The target was a HigA family addiction module antidote protein.

Target sequence: MQSKSHSTTGKKSGAPKKLAPIHPGEILLEDYMKPLGLSAHRLGLDLHVPANRIAAIVRGERAITADTAMRLARYFSNTSAQFWLNGQVHYDLEVARDELTANIEREVHPRSVAS

Starting minibinder: MNLVLEVQYKGQDYTVEVPLDEEEPDWPIEQVDDEENKLTEAEKDKLFETVFELVSAFQKADEDNKELQLEEISKYVPDDIEITAYYEDEEEEQ

In silico complex, binder last:
């Protein structure tokens, strides 16, 4: 099993420590498709989904949905639909954290907090 | 607004139509000549990857209200695949 690496071509000395979150499509590409020699076209045919959907998922541009997760789990039998969906949920939360946290904390108060 | 690409590869003609106003469109590549498909699996993969990258470039340019230049299009297209036409097709009222 190989871990997914982040691109290192950025050249900003003293750059911040923000690591890009890992989209589960990267896991699909690097840990399943590449080792088995599967193209997005071949995988789309085998899953009975449009190949451009697979291509977009592996680029991190499109989410893995429950339907796709179930198809992936049936096709790659050492995985589960939960495995794929958990990866997507984790990715979604990591992306949202930096964008939404301040606004949410301003607008939404814990139930036990007096206004 | 649909992007239409017409593509020739190995003497066979293909078209793809991409709704640019949809966030996550599906767009199959359709063979439009009357001949039997002669592509190997590797050739089908190459055609698909070429078209996917090109469509992605058009989608990004459209989001930025820009047009791809011909020189930029050539970066995506191997010598043995030809983009024979590309245009945006405006949909008439239904």
């Amino acid at each position: 099993m190989q871990s997914k690496s982040h691109s290192t071509t950025g050249k900003k000395s003293g750059a911040p420590k923000k690591l890009a979150p890992i989209h589960p499509g990267e896991i699909l590409l690097e840990d399943y498709m590449k080792p088995l020699g599967l193209s997005a076209h071949r995988l789309g045919l085998d899953l009975h989904v449009p190949a451009n959907r697979i291509a977009a998922i592996v680029r991190g541009e499109r989410a893995i949905t429950a339907d796709t997760a179930m198809r992936l789990a049936r096709y790659f039998s050492n995985t589960s639909a939960q495995f794929w969906l958990n990866g997507q949920v984790h990715y979604d939360l990591e992306v949202a954290r930096d964008e939404l946290t301040a606004n949410i904390e301003r607008e939404v108060h814990p139930r036990s907090v007096a206004s | 607004m649909n992007l239409v690409l017409e593509v020739q590869y190995k003497g066979q003609d293909y078209t793809v139509e991409v709704p640019l106003d949809e966030e996550e469109p599906d767009w199959p590549i359709e063979q439009v000549d009357d001949e039997e498909n002669k592509l190997t699996e590797a050739e089908k993969d190459k055609l698909f990857e070429t078209v996917f990258e090109l469509v992605s470039a058009f989608q990004k340019a459209d989001e930025d209200n820009k047009e791809l230049q011909l020189e930029e299009i050539s970066k995506y297209v191997p010598d043995d695949i030809e983009i024979t036409a590309y245009y945006e097709d405006e949909e008439e009222e239904q």

All structures and binding outcomes described here were computed rather than measured.

The first candidate changed the binder with D45S and F52G, both in its first helix. D45 had hydrogen-bonded to the target's S39, and F52 had packed against the target's N52, A55 and R59. The predicted outcome, relative to the starting sequence, was a large loss. The complex could not be modelled reliably. Glycine removes the ring and tends to loosen a helix, though the shorter side chain at 45 may also have contributed.

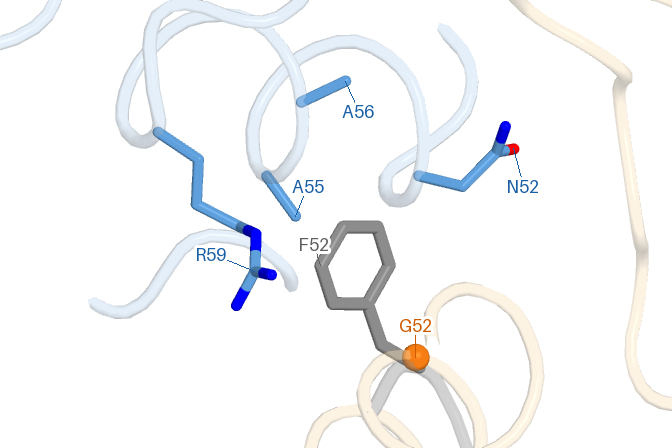
F52G overlaid on the earlier pose near target N52, A55, A56 and R59, with the old side chain gray, the new one orange and target residues blue. Each close-up shows one of several predicted models, with close polar atoms joined by dashes; the description keeps to bonds found in a majority of the models.

The start remained the parent sequence for F52Y, E53D and S56D. Beside F52 on the same helix, E53 had formed a salt bridge with the target's R59, while S56 had no lasting contact. The prediction was that these changes weakened binding. No dependable pose emerged. Tyrosine adds a hydroxyl that needs a partner, and aspartate may have been too short to reach the arginine.

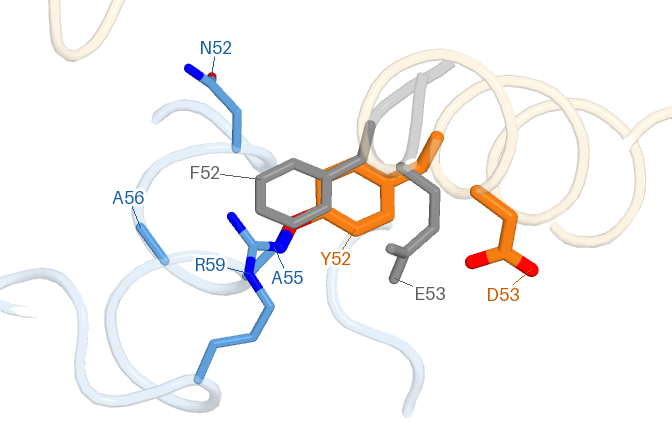
F52Y and E53D beside target N52, A55, A56 and R59.

Next came D45Y, F48M and E53F, replacing the binder's partners for target S39 and R59, along with F48, which had rested on target A51, N52 and A55. What they produced was weaker predicted binding. The placement was uncertain. I suspect that losing the acids, exchanging a flat ring for flexible methionine, or both, spoiled the fit.

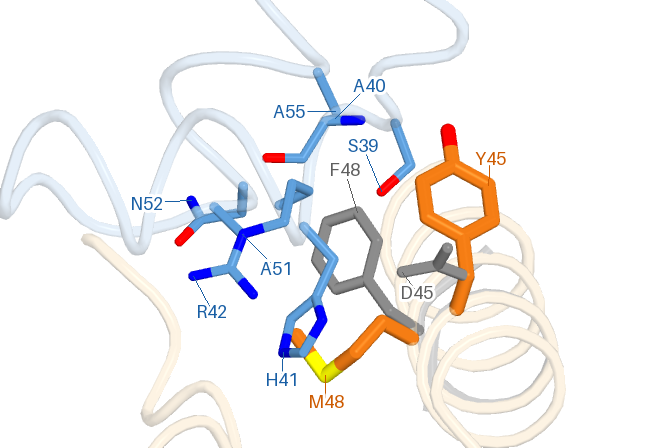
D45Y and F48M overlaid on the earlier pose near target S39, H41, A51, N52 and A55.

Another candidate combined W27E, F48T and S56D. W27, in a binder loop, had packed on the target's N52 and made a backbone hydrogen bond to it, while F48 lay against the same asparagine and S56 was free. In this variant, the binder's modelled hold was much weaker. It found no well-defined position, plausibly because neither replacement could cover the surface that the aromatic rings had.

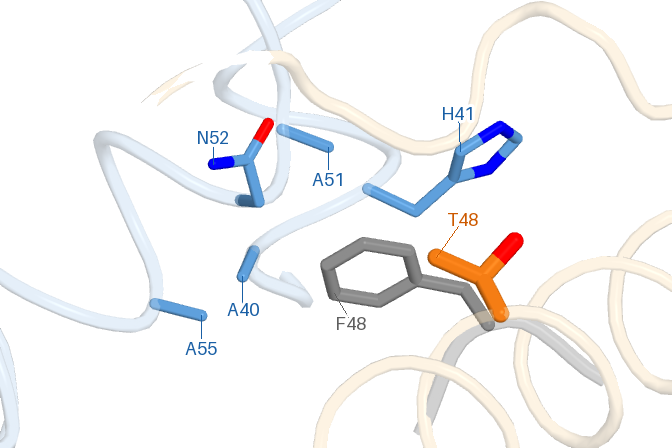
F48T overlaid on the earlier pose near target H41, A51, N52 and A55.

P25K, E49R and E53N followed. The binder's P25 had a backbone hydrogen bond to target N52, E49 had no regular partner, and E53 paired with target R59. Against the parent sequence, the computed outcome was a loss. New contacts could not be assigned. All three changes made the binder more positive, which probably suited this arginine-rich site poorly.

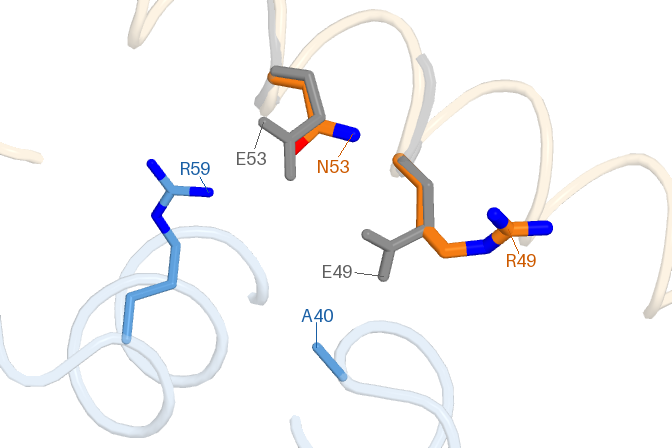
E49R and E53N overlaid on the earlier pose near target A40 and R59.

The next candidate carried E24D, D26E and F52I. In the binder's loop, E24 had packed and formed a salt bridge with target R62, while D26 touched target P50 and bridged to R53 and R62. F52 had covered target N52, A55 and R59. The changes were expected to weaken binding sharply. No trustworthy pose resulted. Charge was conserved, so the reach of the acids or the branched shape of isoleucine was the likelier problem.

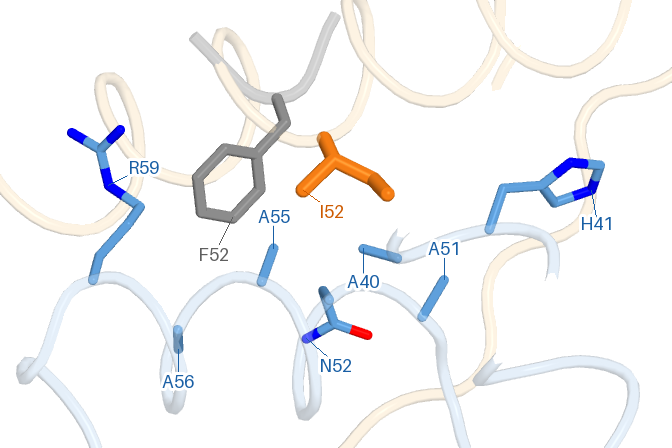
F52I beside target N52, A55, A56 and R59.

W27Y, Q31P and T40S all fell in binder loops, where only W27 had held a steady contact, with target N52. They produced far weaker predicted binding, and the binder could not be placed with confidence. The smaller ring may have packed less well, or the new proline may have distorted the loop.

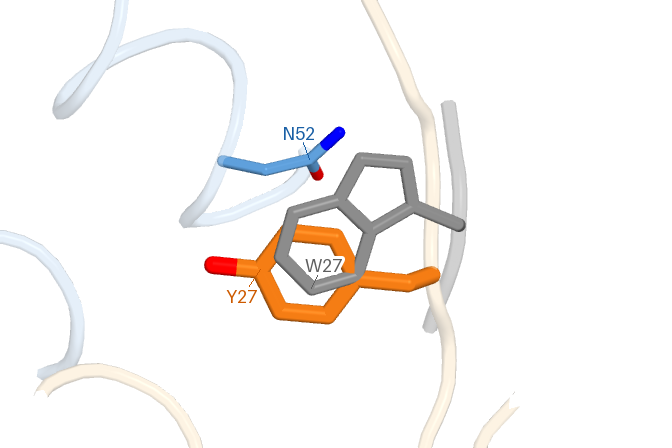
W27Y beside target N52.

E49D, S56H and K60M altered positions in the binder's first helix that had no persistent target contact. With these changes, the predicted hold was weaker. The pose was unresolved, and the earlier contacts offered no explanation.

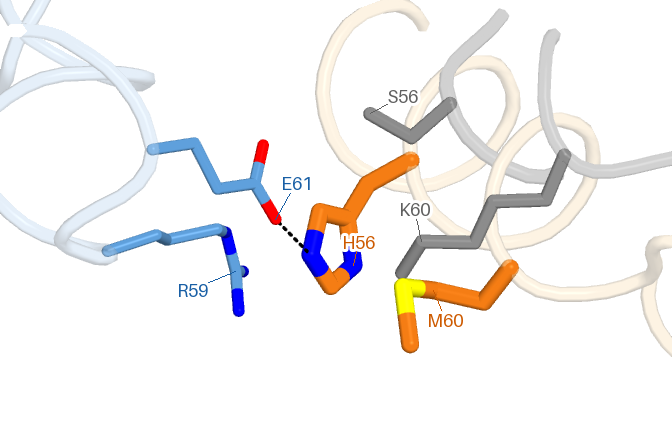
S56H and K60M near target R59 and E61.

E24I, D26E and D45S replaced binder acids that had engaged target R62, the P50/R53/R62 cluster and S39, respectively. The modelled outcome was a large loss against the parent sequence. No reliable complex formed. D26E and D45S had each appeared in an earlier large loss, which cast suspicion on both without isolating either.

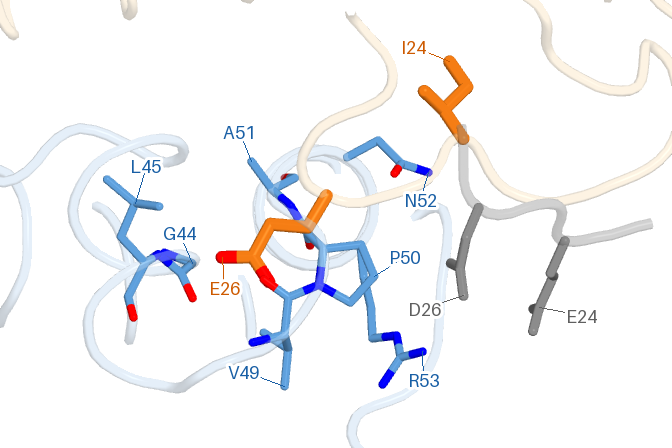
D26E and E24I overlaid on the earlier pose near target P50, N52 and R53.

The following candidate made Q8T and E82T in the binder's strands and T40S in a loop. None of the old residues had touched the target consistently. The prediction was that this greatly strengthened binding, and it became the parent sequence. The new residues also stayed clear of the target, but binder P25 gained a backbone hydrogen bond to target R62, while E24 lost its salt bridge to that arginine. The benefit may have come indirectly, through the fold or the seating of the loop. T40S had also been part of a large loss, so it was no guarantee of improvement.

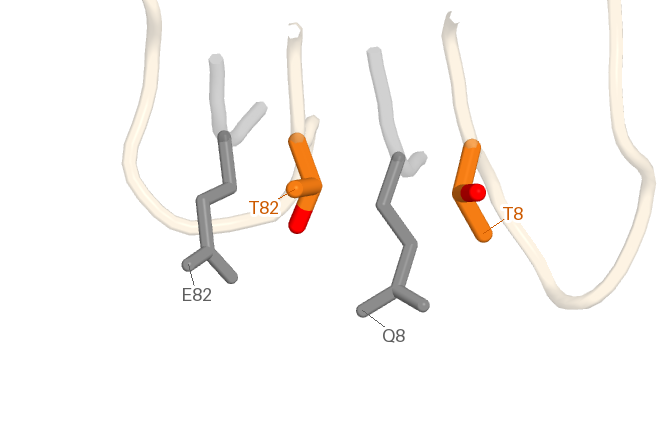
Q8T and E82T, with no target residue close enough to be drawn.

On this parent sequence came D26Q, F48S and F52H. D26 had bridged target R53 and R62, F48 now lay against target H41 as well as A51, N52 and A55, and F52 kept its earlier partners. The result was much weaker computed binding, without a credible pose. Neutralizing the acid and making both packing residues polar probably undermined the loop and helix contacts together.

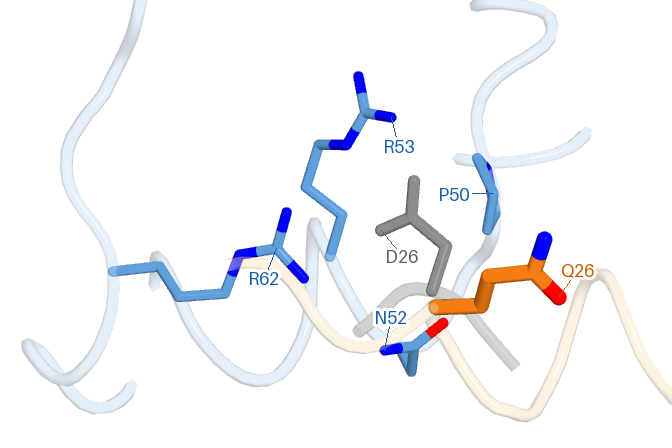
D26Q overlaid on the earlier pose near target P50, N52, R53 and R62.

E41T, K44R and S56K lay along the binder's first helix. E41 had formed a salt bridge with target R42, K44 had packed on target H41, and S56 had grazed target R59. In this variant, the predicted hold was far weaker. Its contacts could not be determined, but removing an acid near one arginine and adding lysine near another seemed electrostatically unfavorable.

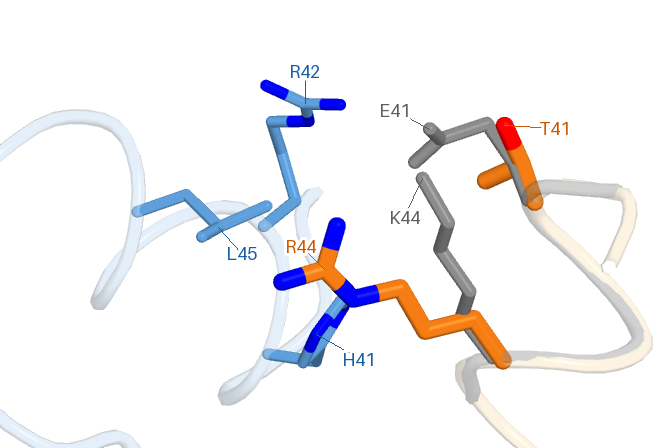
K44R and E41T overlaid on the earlier pose near target H41, R42 and L45.

E41S, F48L and F52Y replaced the binder's partner for target R42 and both phenylalanines over the target helix carrying N52 and A55. The predicted outcome, compared with the parent sequence, was a large loss. The docking was again uncertain. Leucine and tyrosine may have been poor shape matches despite their similarity to phenylalanine, although the missing acid could also have accounted for the loss.

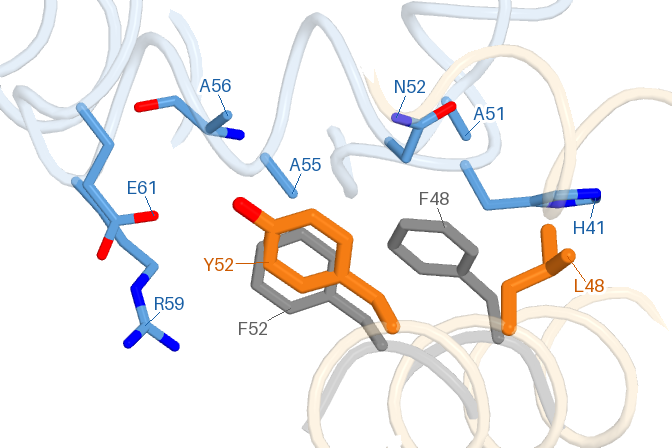
F48L and F52Y overlaid on the earlier pose near target H41, A51, N52, A55 and R59.

Then came E43D and K44A in the same binder helix. E43 had no stable contact, whereas K44 had leaned on target H41. The pair was predicted to strengthen binding and was carried forward. D43 remained unengaged, and A44 only brushed the histidine. The lysine's packing was therefore dispensable, and removing its charge near target H41 and R42 may have helped. That would fit the earlier loss involving K44R, though neither change was tested alone.

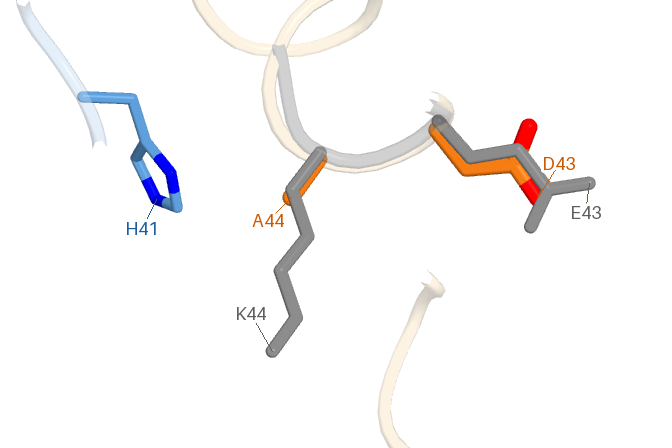
K44A and E43D near target H41.

F58Y, in the binder's first helix, and E93S, near its C terminus, changed residues with no sustained target contact. What they produced was weaker modelled binding, so both were dropped. Neither new residue engaged the target, although binder K60 gained a salt bridge to target E61. The contacts did not explain the loss, and an added salt bridge was evidently not enough to prevent it.

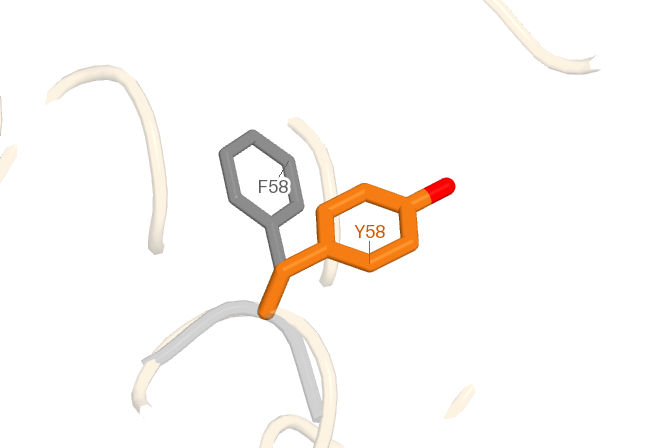
F58Y, with no target residue close enough to be drawn.

E24G, D26Q and E41L removed binder acids that had, respectively, packed on target R62, bridged R53 and R62, and bridged R42. The variant's expected hold was much weaker, and no convincing pose was found. Leaving those arginines without their acidic partners was the likely cause, perhaps compounded by a more flexible loop.

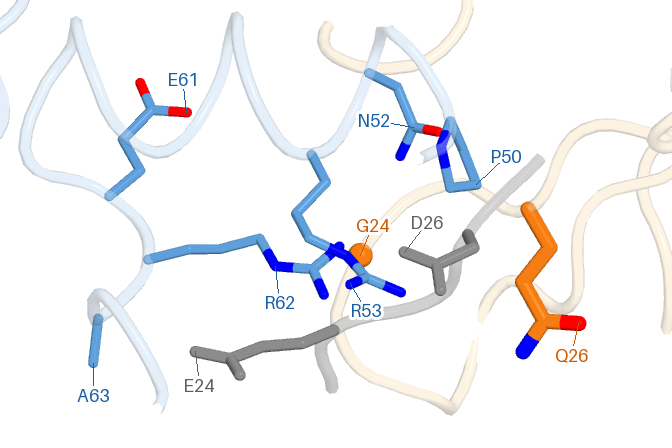
D26Q and E24G overlaid on the earlier pose near target P50, R53 and R62.

P28E and D33G in the binder's loop were combined with Q59E in its first helix, all at positions without steady target contacts. The computed outcome against the parent sequence was a gain, and the changes were kept. The new residues made no lasting contacts either. A slightly more negative surface or altered loop flexibility might have helped, but the contacts did not settle it.

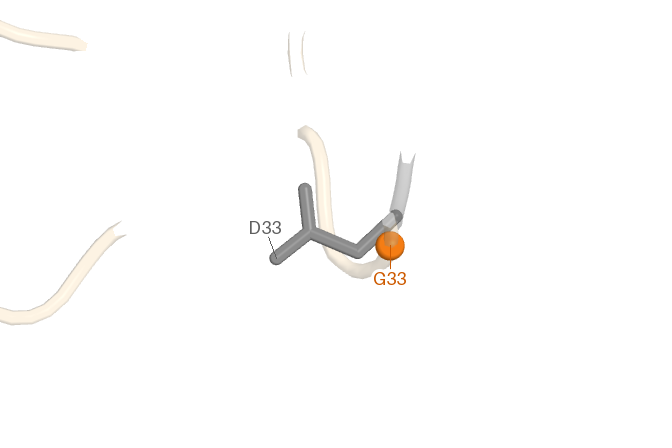
D33G, with no target residue close enough to be drawn.

That candidate was the best overall, with a confidently modelled interface and far better predicted binding than the start. It carried Q8T, P28E, D33G, T40S, E43D, K44A, Q59E and E82T.

Final sequence: MNLVLEVTYKGQDYTVEVPLDEEEPDWEIEQVGDEENKLSEADADKLFETVFELVSAFEKADEDNKELQLEEISKYVPDDITITAYYEDEEEEQ

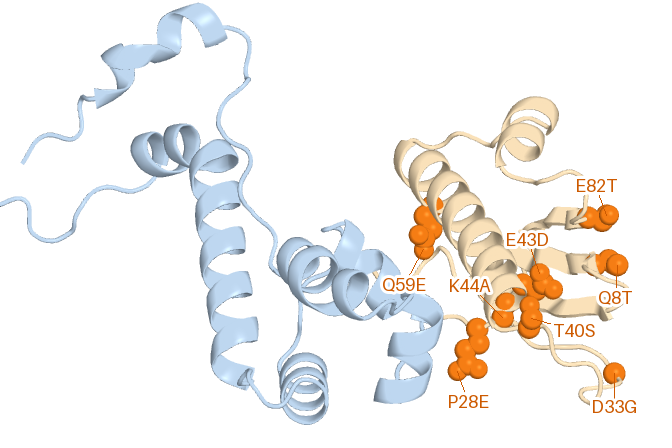
The whole final complex, with the target pale blue, the binder pale orange and side chains differing from the start as orange spheres.

For this target, the predictions favored aromatic packing flanked by acids. In the binder's helix, that meant phenylalanine at 48 against target H41, A51, N52 and A55, and at 52 against target N52, A55, A56 and R59. Around them, binder E41 paired with target R42, D45 with S39, and E53 with R59. In the binder's loop, the short acid D26 bridged target R53 and R62, W27 packed on target N52, and E24 lay against target R62. Backbone hydrogen bonds joined this loop to target N52 and R62.

Every candidate that altered one of those residues, or P25, lost predicted binding, even when the substitutions were conservative, though the grouped changes left individual contributions uncertain. The predictions favored keeping those side chains, avoiding new positive charge near the target's arginines, and accepting a small residue at binder position 44. The gains came from changes at the edge of the interface or away from it, although such changes could also do harm.